Engineer: The target is a glutaredoxin domain-containing protein from an Oscillospiraceae bacterium: MRKIVLYGTPTCGDCPPVKEALTQAGVTFAFVDVCESVGSLKKYLKIRDTAESHAMVREKHSVGIPTIVIDGEVILVNGPDHVKELVETYKLLEE

The starting nanobody is: QVQLVESGGGLVQPGGSLRLSCVDSRSSFYHYQMNWYRQAPGKERELVAALISSRYSDYADSVKGRFTISRDNAKNTVYLQMRDLKPEDTAVYYCNLAIGISGASNPWGQGTQVTVSS

Backbone model:
């Protein structure tokens, strides 16, 4: 079973549509609410501070959520249409 | 890992335009996030443009409004259209995958030289 983690928070305007798109597509994933605890925030910040996908996020001082990690590969997500692209690209419904 | 090849650079006068190309041999290239970078002599490589998805891109403030990143999936090519070029844009330009795999990155290509001078 592949490991898929979505980082975000329910109050982020961009995060619920992405989470819903993953759910509707039938993807099995864990959701980490980055605002739930300092531990969750620190876990996300380690990704945000170093990932190549987040270079522009760091430059512009934005939060960089939602972020999906698929088998260790970090991907900045932009909207539910991008989720559809990711499902196809990473074959998220295949085992 | 993939071999990315940059091309399209050259000598151009201030105010001119160039379109850079980044070619990848992998058939699934069109899905990945891609960045363009540049490196001027004696300076560190800096981010110029980011292609996040088929419908979303972002830019360094210094080039916003002048540069456009795009992709042609049929040709497995990512472009950087540069307009209103300035001497400050003189650099070697590189493309690379914007994947955040810890401890791993795709190798850099040779880049393509852009020189803006009168």

How does it sit?

Analyst: These structures and binding changes are computed predictions, not observations. Numbering runs sequentially along each chain. CDR2 lies along target M56, K60, N78, D81, H82 and E85. CDR1 reaches target L76 and T89, CDR3 meets target E73 and V74, and framework Y37 and L47 cover target E52, A55 and M56.

Engineer: Binder S54 hydrogen-bonds to target E85, and A98 grazes target E52 and S53. How do S54Y and A98L affect recognition?

Analyst: Predicted recognition suffers badly, with no reliable binding pose. Lost hydrogen bonding or added bulk could be responsible.

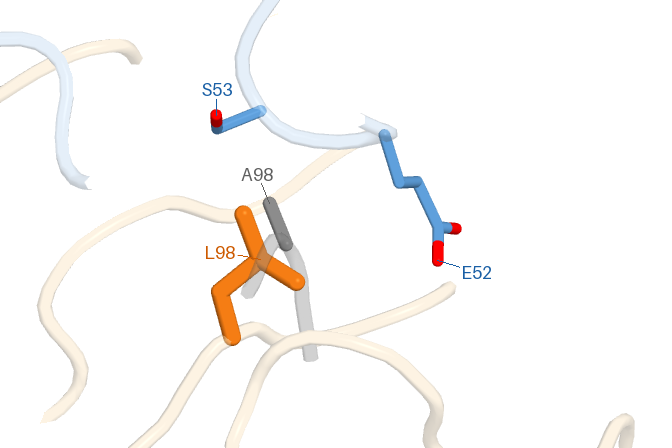
A98L beside target E52 and S53, with the old side chain gray, the new orange and target residues blue. Only one of the repeated predictions is pictured each time, with dashes for its possible hydrogen bonds; the description keeps to bonds found in a majority of the models.

Engineer: Binder Y30 has no stable contact, while I101 rests on target E73. How would you classify Y30L with I101L?

Analyst: Enhancing, by prediction, so this becomes the parent sequence. L101 settles against target I47 and V74, and binder Q33 switches its hydrogen bond from the backbone of target L76 to that of target S53. Leucine may suit that hydrophobic patch in this background, though neither substitution is isolated.

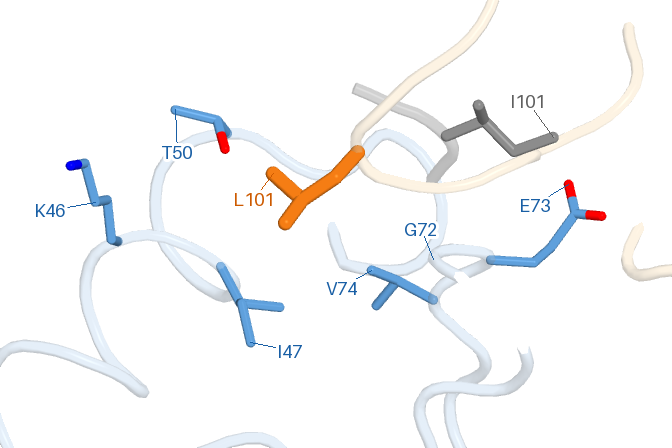
I101L near target I47, E73 and V74.

Engineer: Binder I99 brushes target E52, S53 and E73, and G100 brushes target A51. What happens to affinity with I99A and G100R?

Analyst: Predicted affinity falls sharply. No dependable pose emerges, and such light original contacts don't explain why.

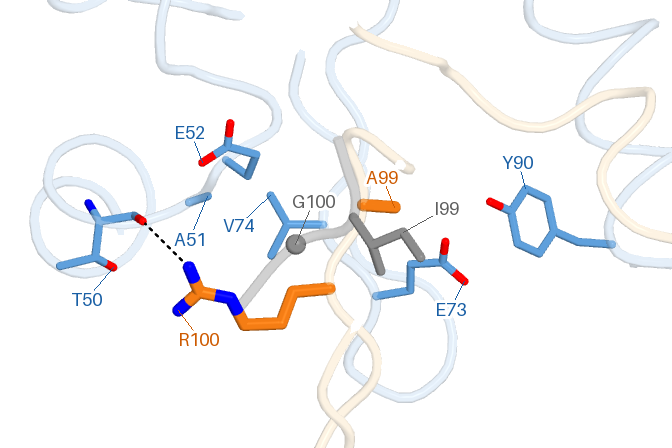
G100R and I99A near target A51, E52 and E73.

Engineer: Binder N35 skims target E52 and A55, S54 bonds to target E85, and G100 skims target A51. Do N35L, S54E and G100A alter recognition?

Analyst: Modelled recognition is far worse, and the pose is uncertain. Glutamate at 54 may repel target E85.

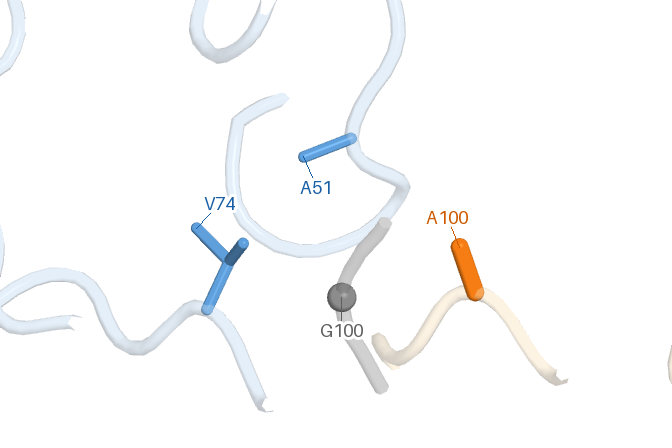
G100A beside target A51 and V74.

Engineer: Classify N35R, S54T and I99V, which involve those same bonds to target E85 and light contacts around target E52.

Analyst: Strongly detrimental, as computed. T54 keeps both bonds, but the binder sits differently, with V99 against target M56 and V57 and R35 making no lasting contact. Preserving those bonds appears insufficient.

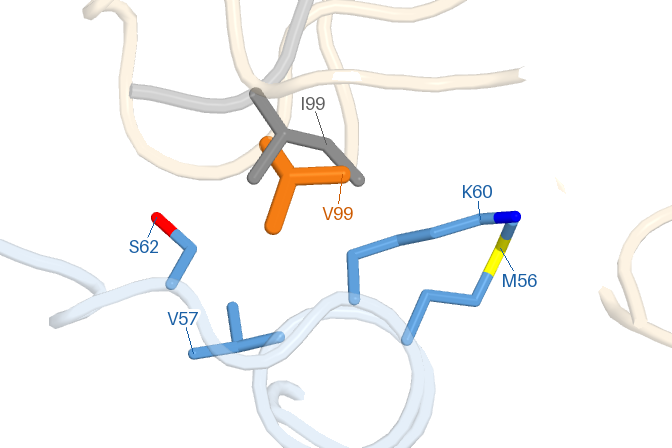
I99V near target M56 and V57, with the old binder overlaid on the new pose.

Engineer: Binder L101 lies against target I47 and V74, while S28 and S105 lack stable contacts. How does affinity respond to S28T, L101I and S105D?

Analyst: Expected affinity falls. I101 only grazes target G72 and E73, and binder Y32 and Q33 release target T89 and S53. Those losses may outweigh gains that include a salt bridge from binder D61 to target K60.

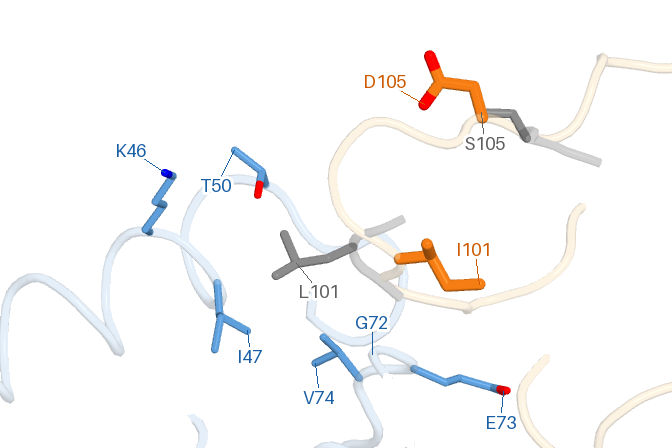
L101I and S105D with target I47, G72, E73 and V74.

Engineer: Binder Y56 leans on target N78, A98 on target E52, and D58 on target M56 while salt-bridging target K60. What do Y56Q, D58T and A98Y do to recognition?

Analyst: It suffers greatly in the prediction, with no settled pose. Threonine cannot keep the salt bridge, and tyrosine may crowd position 98.

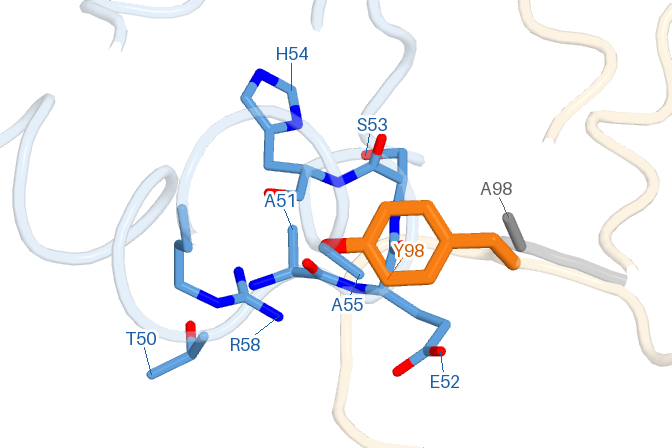
A98Y overlaid on the parent's pose, near target E52 and S53.

Engineer: Binder S53, Y56 and A98 touch target H82, N78 and E52, respectively. Are S53R, Y56G and A98P enhancing, neutral or detrimental?

Analyst: Highly detrimental, by prediction, and placement is unclear. Glycine removes an aromatic surface, while arginine's bulk or proline's rigidity may distort the loops.

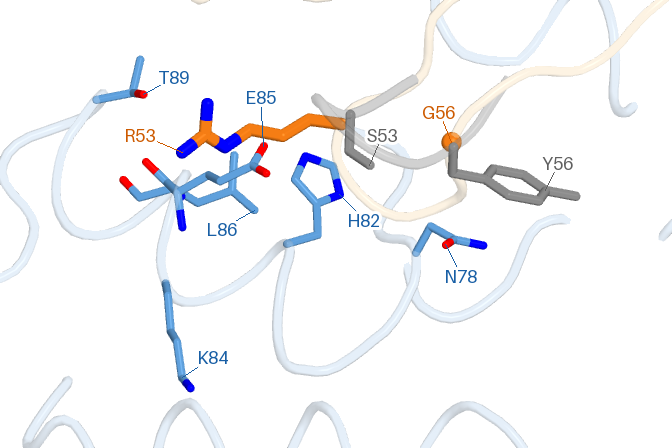
S53R and Y56G overlaid on the parent's pose, near target N78 and H82.

Engineer: Binder S53, S54 and Y56 meet target H82, E85 and N78. Where does affinity go with S53N, S54H and Y56Q?

Analyst: Computed affinity drops steeply, without a trustworthy pose. All three replacements are polar, suggesting that shape matters here too.

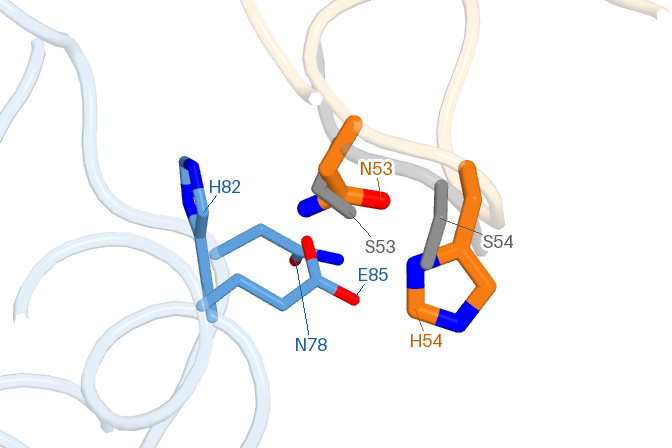
S53N and S54H beside target N78, H82 and E85.

Engineer: Binder H31 touches target T89, Q33 bonds to target S53, and L101 contacts target I47 and V74. How is recognition with H31Y, Q33R and L101Y?

Analyst: Predicted recognition is much poorer, and the pose is unresolved. Three larger side chains may overfill the interface.

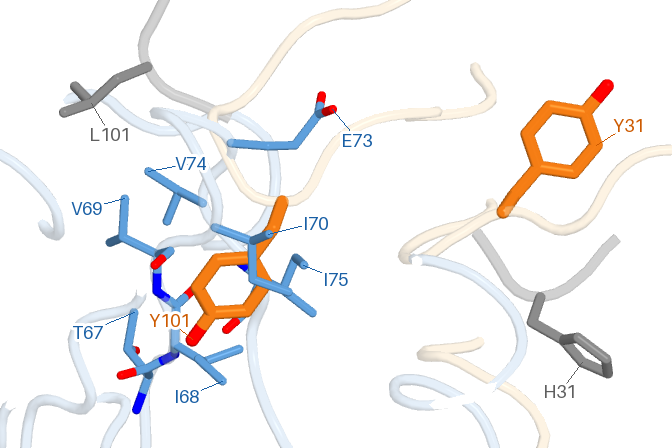
L101Y and H31Y overlaid on the parent's pose, with target E73, V74 and I75.

Engineer: Binder I52 rests on target L76, S54 bonds to target E85, and S102 has no regular partner. Classify I52M, S54Y and S102N.

Analyst: Severely detrimental in the model, with no reliable placement. Both mutants containing S54Y fare badly, which casts suspicion on that ring without isolating it.

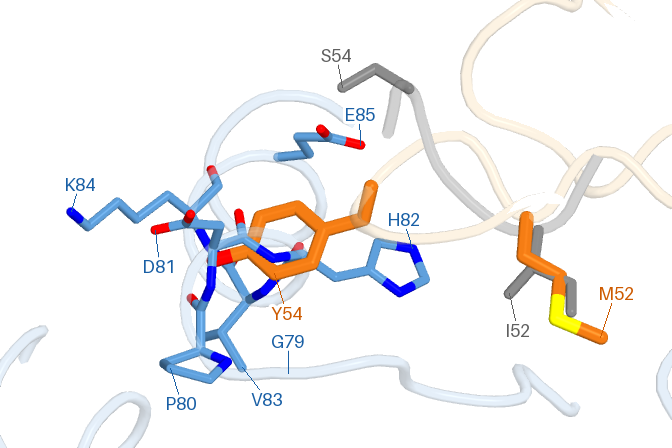
I52M and S54Y overlaid on the parent's pose, near target H82 and E85.

Engineer: Binder D58 salt-bridges target K60, which also bonds to the backbone of binder Y59. What happens to affinity with D58S and Y59Q?

Analyst: Modelled affinity falls heavily, leaving no convincing pose. Losing the charge pair is a plausible cause, since glutamine could still supply the backbone bond.

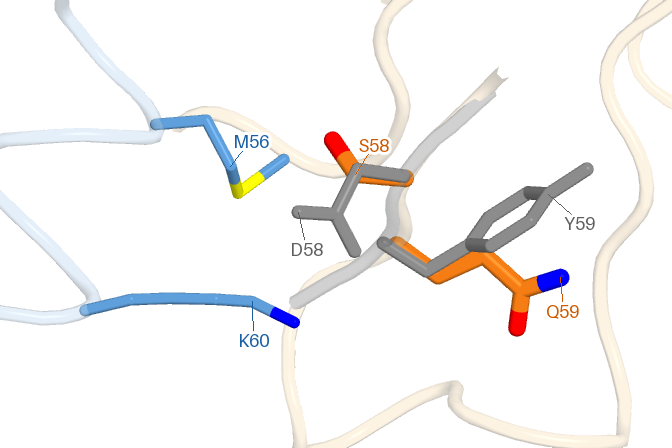
D58S and Y59Q overlaid on the parent's pose, beside target M56 and K60.

Engineer: Binder H31 and I52 contact target T89 and L76, and L97 grazes target E52. How do H31I, I52L and L97S affect recognition?

Analyst: Computed recognition suffers badly. L52 and S97 keep those contacts, but I31 disengages and binder Y32 leaves target T89 and Y90. New hydrogen bonds from binder Q33 and N35 apparently cannot compensate.

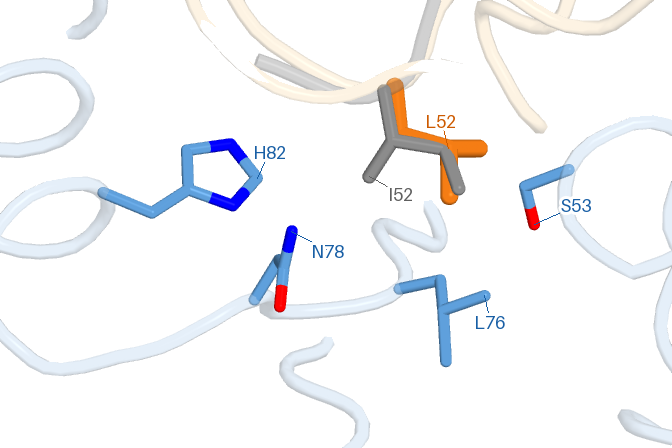
I52L near target L76, N78 and H82.

Engineer: Binder R55 and D58 pair with target D81 and K60, and Y56 touches target N78. How would you class R55F, Y56A and D58Y?

Analyst: Very detrimental, by prediction, with no clear pose. Removing two salt bridges and an aromatic contact probably undermines CDR2.

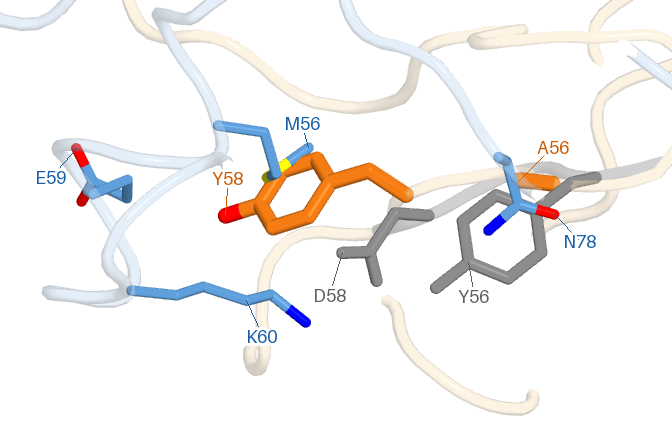
D58Y and Y56A overlaid on the parent's pose, near target M56, K60 and N78.

Engineer: Binder Q33 bonds to target S53, N35 skims target E52 and A55, and L101 meets target I47 and V74. Does affinity change with Q33H, N35L and L101Y?

Analyst: Predicted affinity plunges, and placement is uncertain. N35L and L101Y each recur from poor mutants, but the blame cannot be separated.

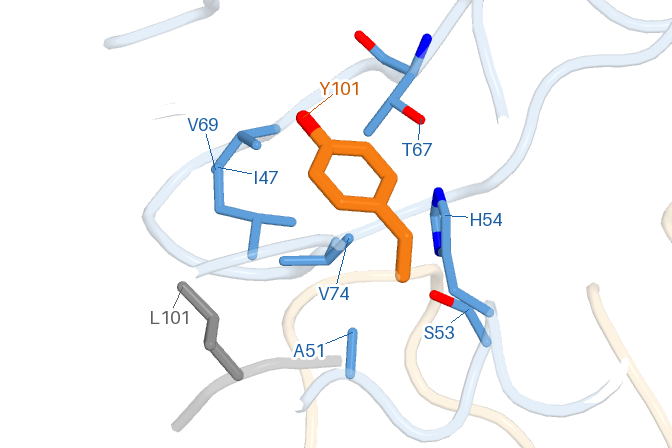
L101Y overlaid on the parent's pose, near target I47 and V74.

Engineer: Binder H31 touches target T89, Y32 touches target T89 and Y90, and G100 brushes target A51. What do H31G, Y32I and G100R mean for recognition?

Analyst: Predicted recognition improves, making this the parent sequence. G31's backbone bonds to target H82, I32 rests on target T89, and R100 grazes target E73. Binder L30 now engages target E85 and T89. Glycine's flexibility may help CDR1 settle against this helix, though the three changes come together.

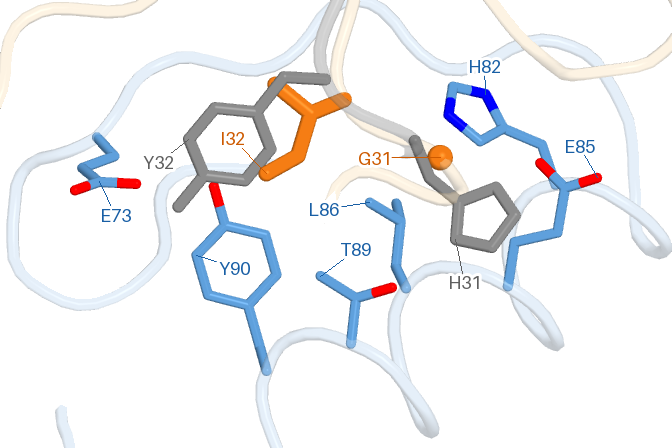
Y32I and H31G near target H82, T89 and Y90.

Engineer: Binder L30 has those helix contacts, L101 now only skims target E73, and S105 lacks a partner. Classify L30S, L101I and S105D.

Analyst: Detrimental, as modelled. S30 keeps the backbone bond to target T89 but loses the packing against target E85, perhaps because serine is too short. I101 still skims target E73, and D105 stays unengaged.

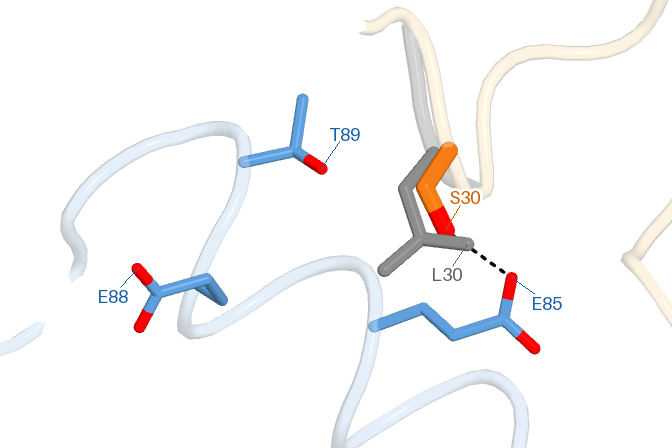
L30S beside target E85, E88 and T89.

Engineer: Binder M34 has no stable contact, I99 brushes target E73, V74 and Y90, and L101 skims target E73. What happens to affinity with M34V, I99A and L101I?

Analyst: Predicted affinity rises, and this becomes the parent sequence. I101 meets target T89, while binder R100 lies against target E73 and bonds through its backbone to target E73 and Y90. Binder S54 and A98 each lose a backbone bond. Alanine may let CDR3 reseat. I99A with G100R fares badly in the earlier parent, so their effect seems to depend on surrounding residues.

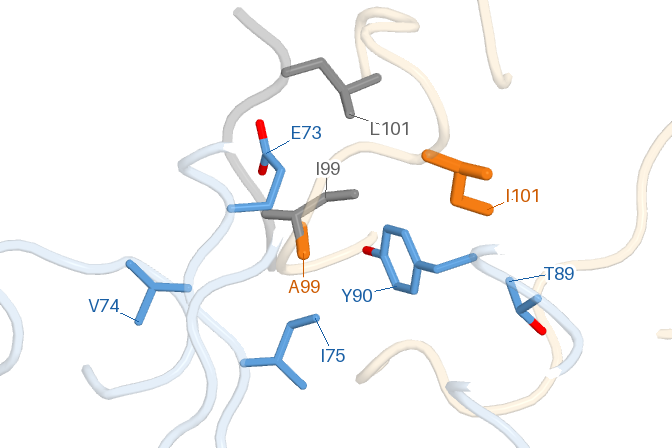
I99A and L101I near target E73, T89 and Y90.

Engineer: Binder I52 touches target L76 and bonds through its backbone to target H82, while R100 holds target E73 and Y90. How do I52V and R100K affect recognition?

Analyst: Predicted recognition looks essentially the same, so the parent sequence stays. K100 reproduces arginine's contacts, plausibly because the bonds use the backbone. V52 keeps target L76 but loses the bond to target H82, and binder D61 gains a salt bridge with target K60.

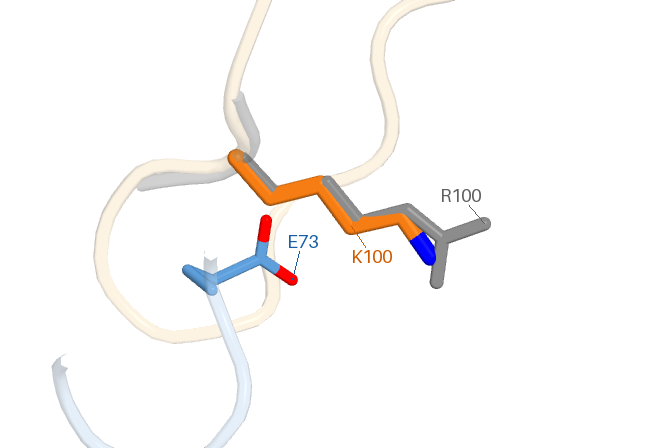
R100K beside target E73.

Engineer: Which design is best overall?

Analyst: The one carrying Y30L, H31G, Y32I, M34V, I99A and G100R, with isoleucine restored at 101. It has a confident pose and is predicted to bind far better than the start: QVQLVESGGGLVQPGGSLRLSCVDSRSSFLGIQVNWYRQAPGKERELVAALISSRYSDYADSVKGRFTISRDNAKNTVYLQMRDLKPEDTAVYYCNLAARISGASNPWGQGTQVTVSS

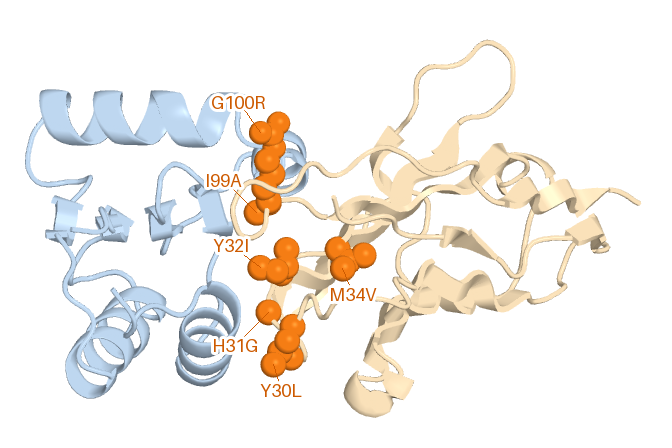
The final complex, with the target pale blue, the binder pale orange and changed side chains as orange spheres.

Engineer: What does this target want from a binder?

Analyst: The predictions favor keeping the starting CDR2: an aliphatic residue at 52 against target L76, small polar serines at 53 and 54 for target H82 and E85, aromatic Y56 on target N78, and acidic D58 for target K60. Polar Q33 and Y37 bond to target S53 and E52, while hydrophobic L47 covers target A55 and M56.

They also favor glycine at binder 31, flanked by aliphatic residues along the target's H82 to Y90 helix, small residues at binder 98 and 99, and a long basic one at 100 beside target E73. They argue against bulk at binder 54 or 98, tyrosine at 101, and removing the charge at 58. Every mutant combines substitutions, so these preferences are inferences that may shift with the surrounding sequence.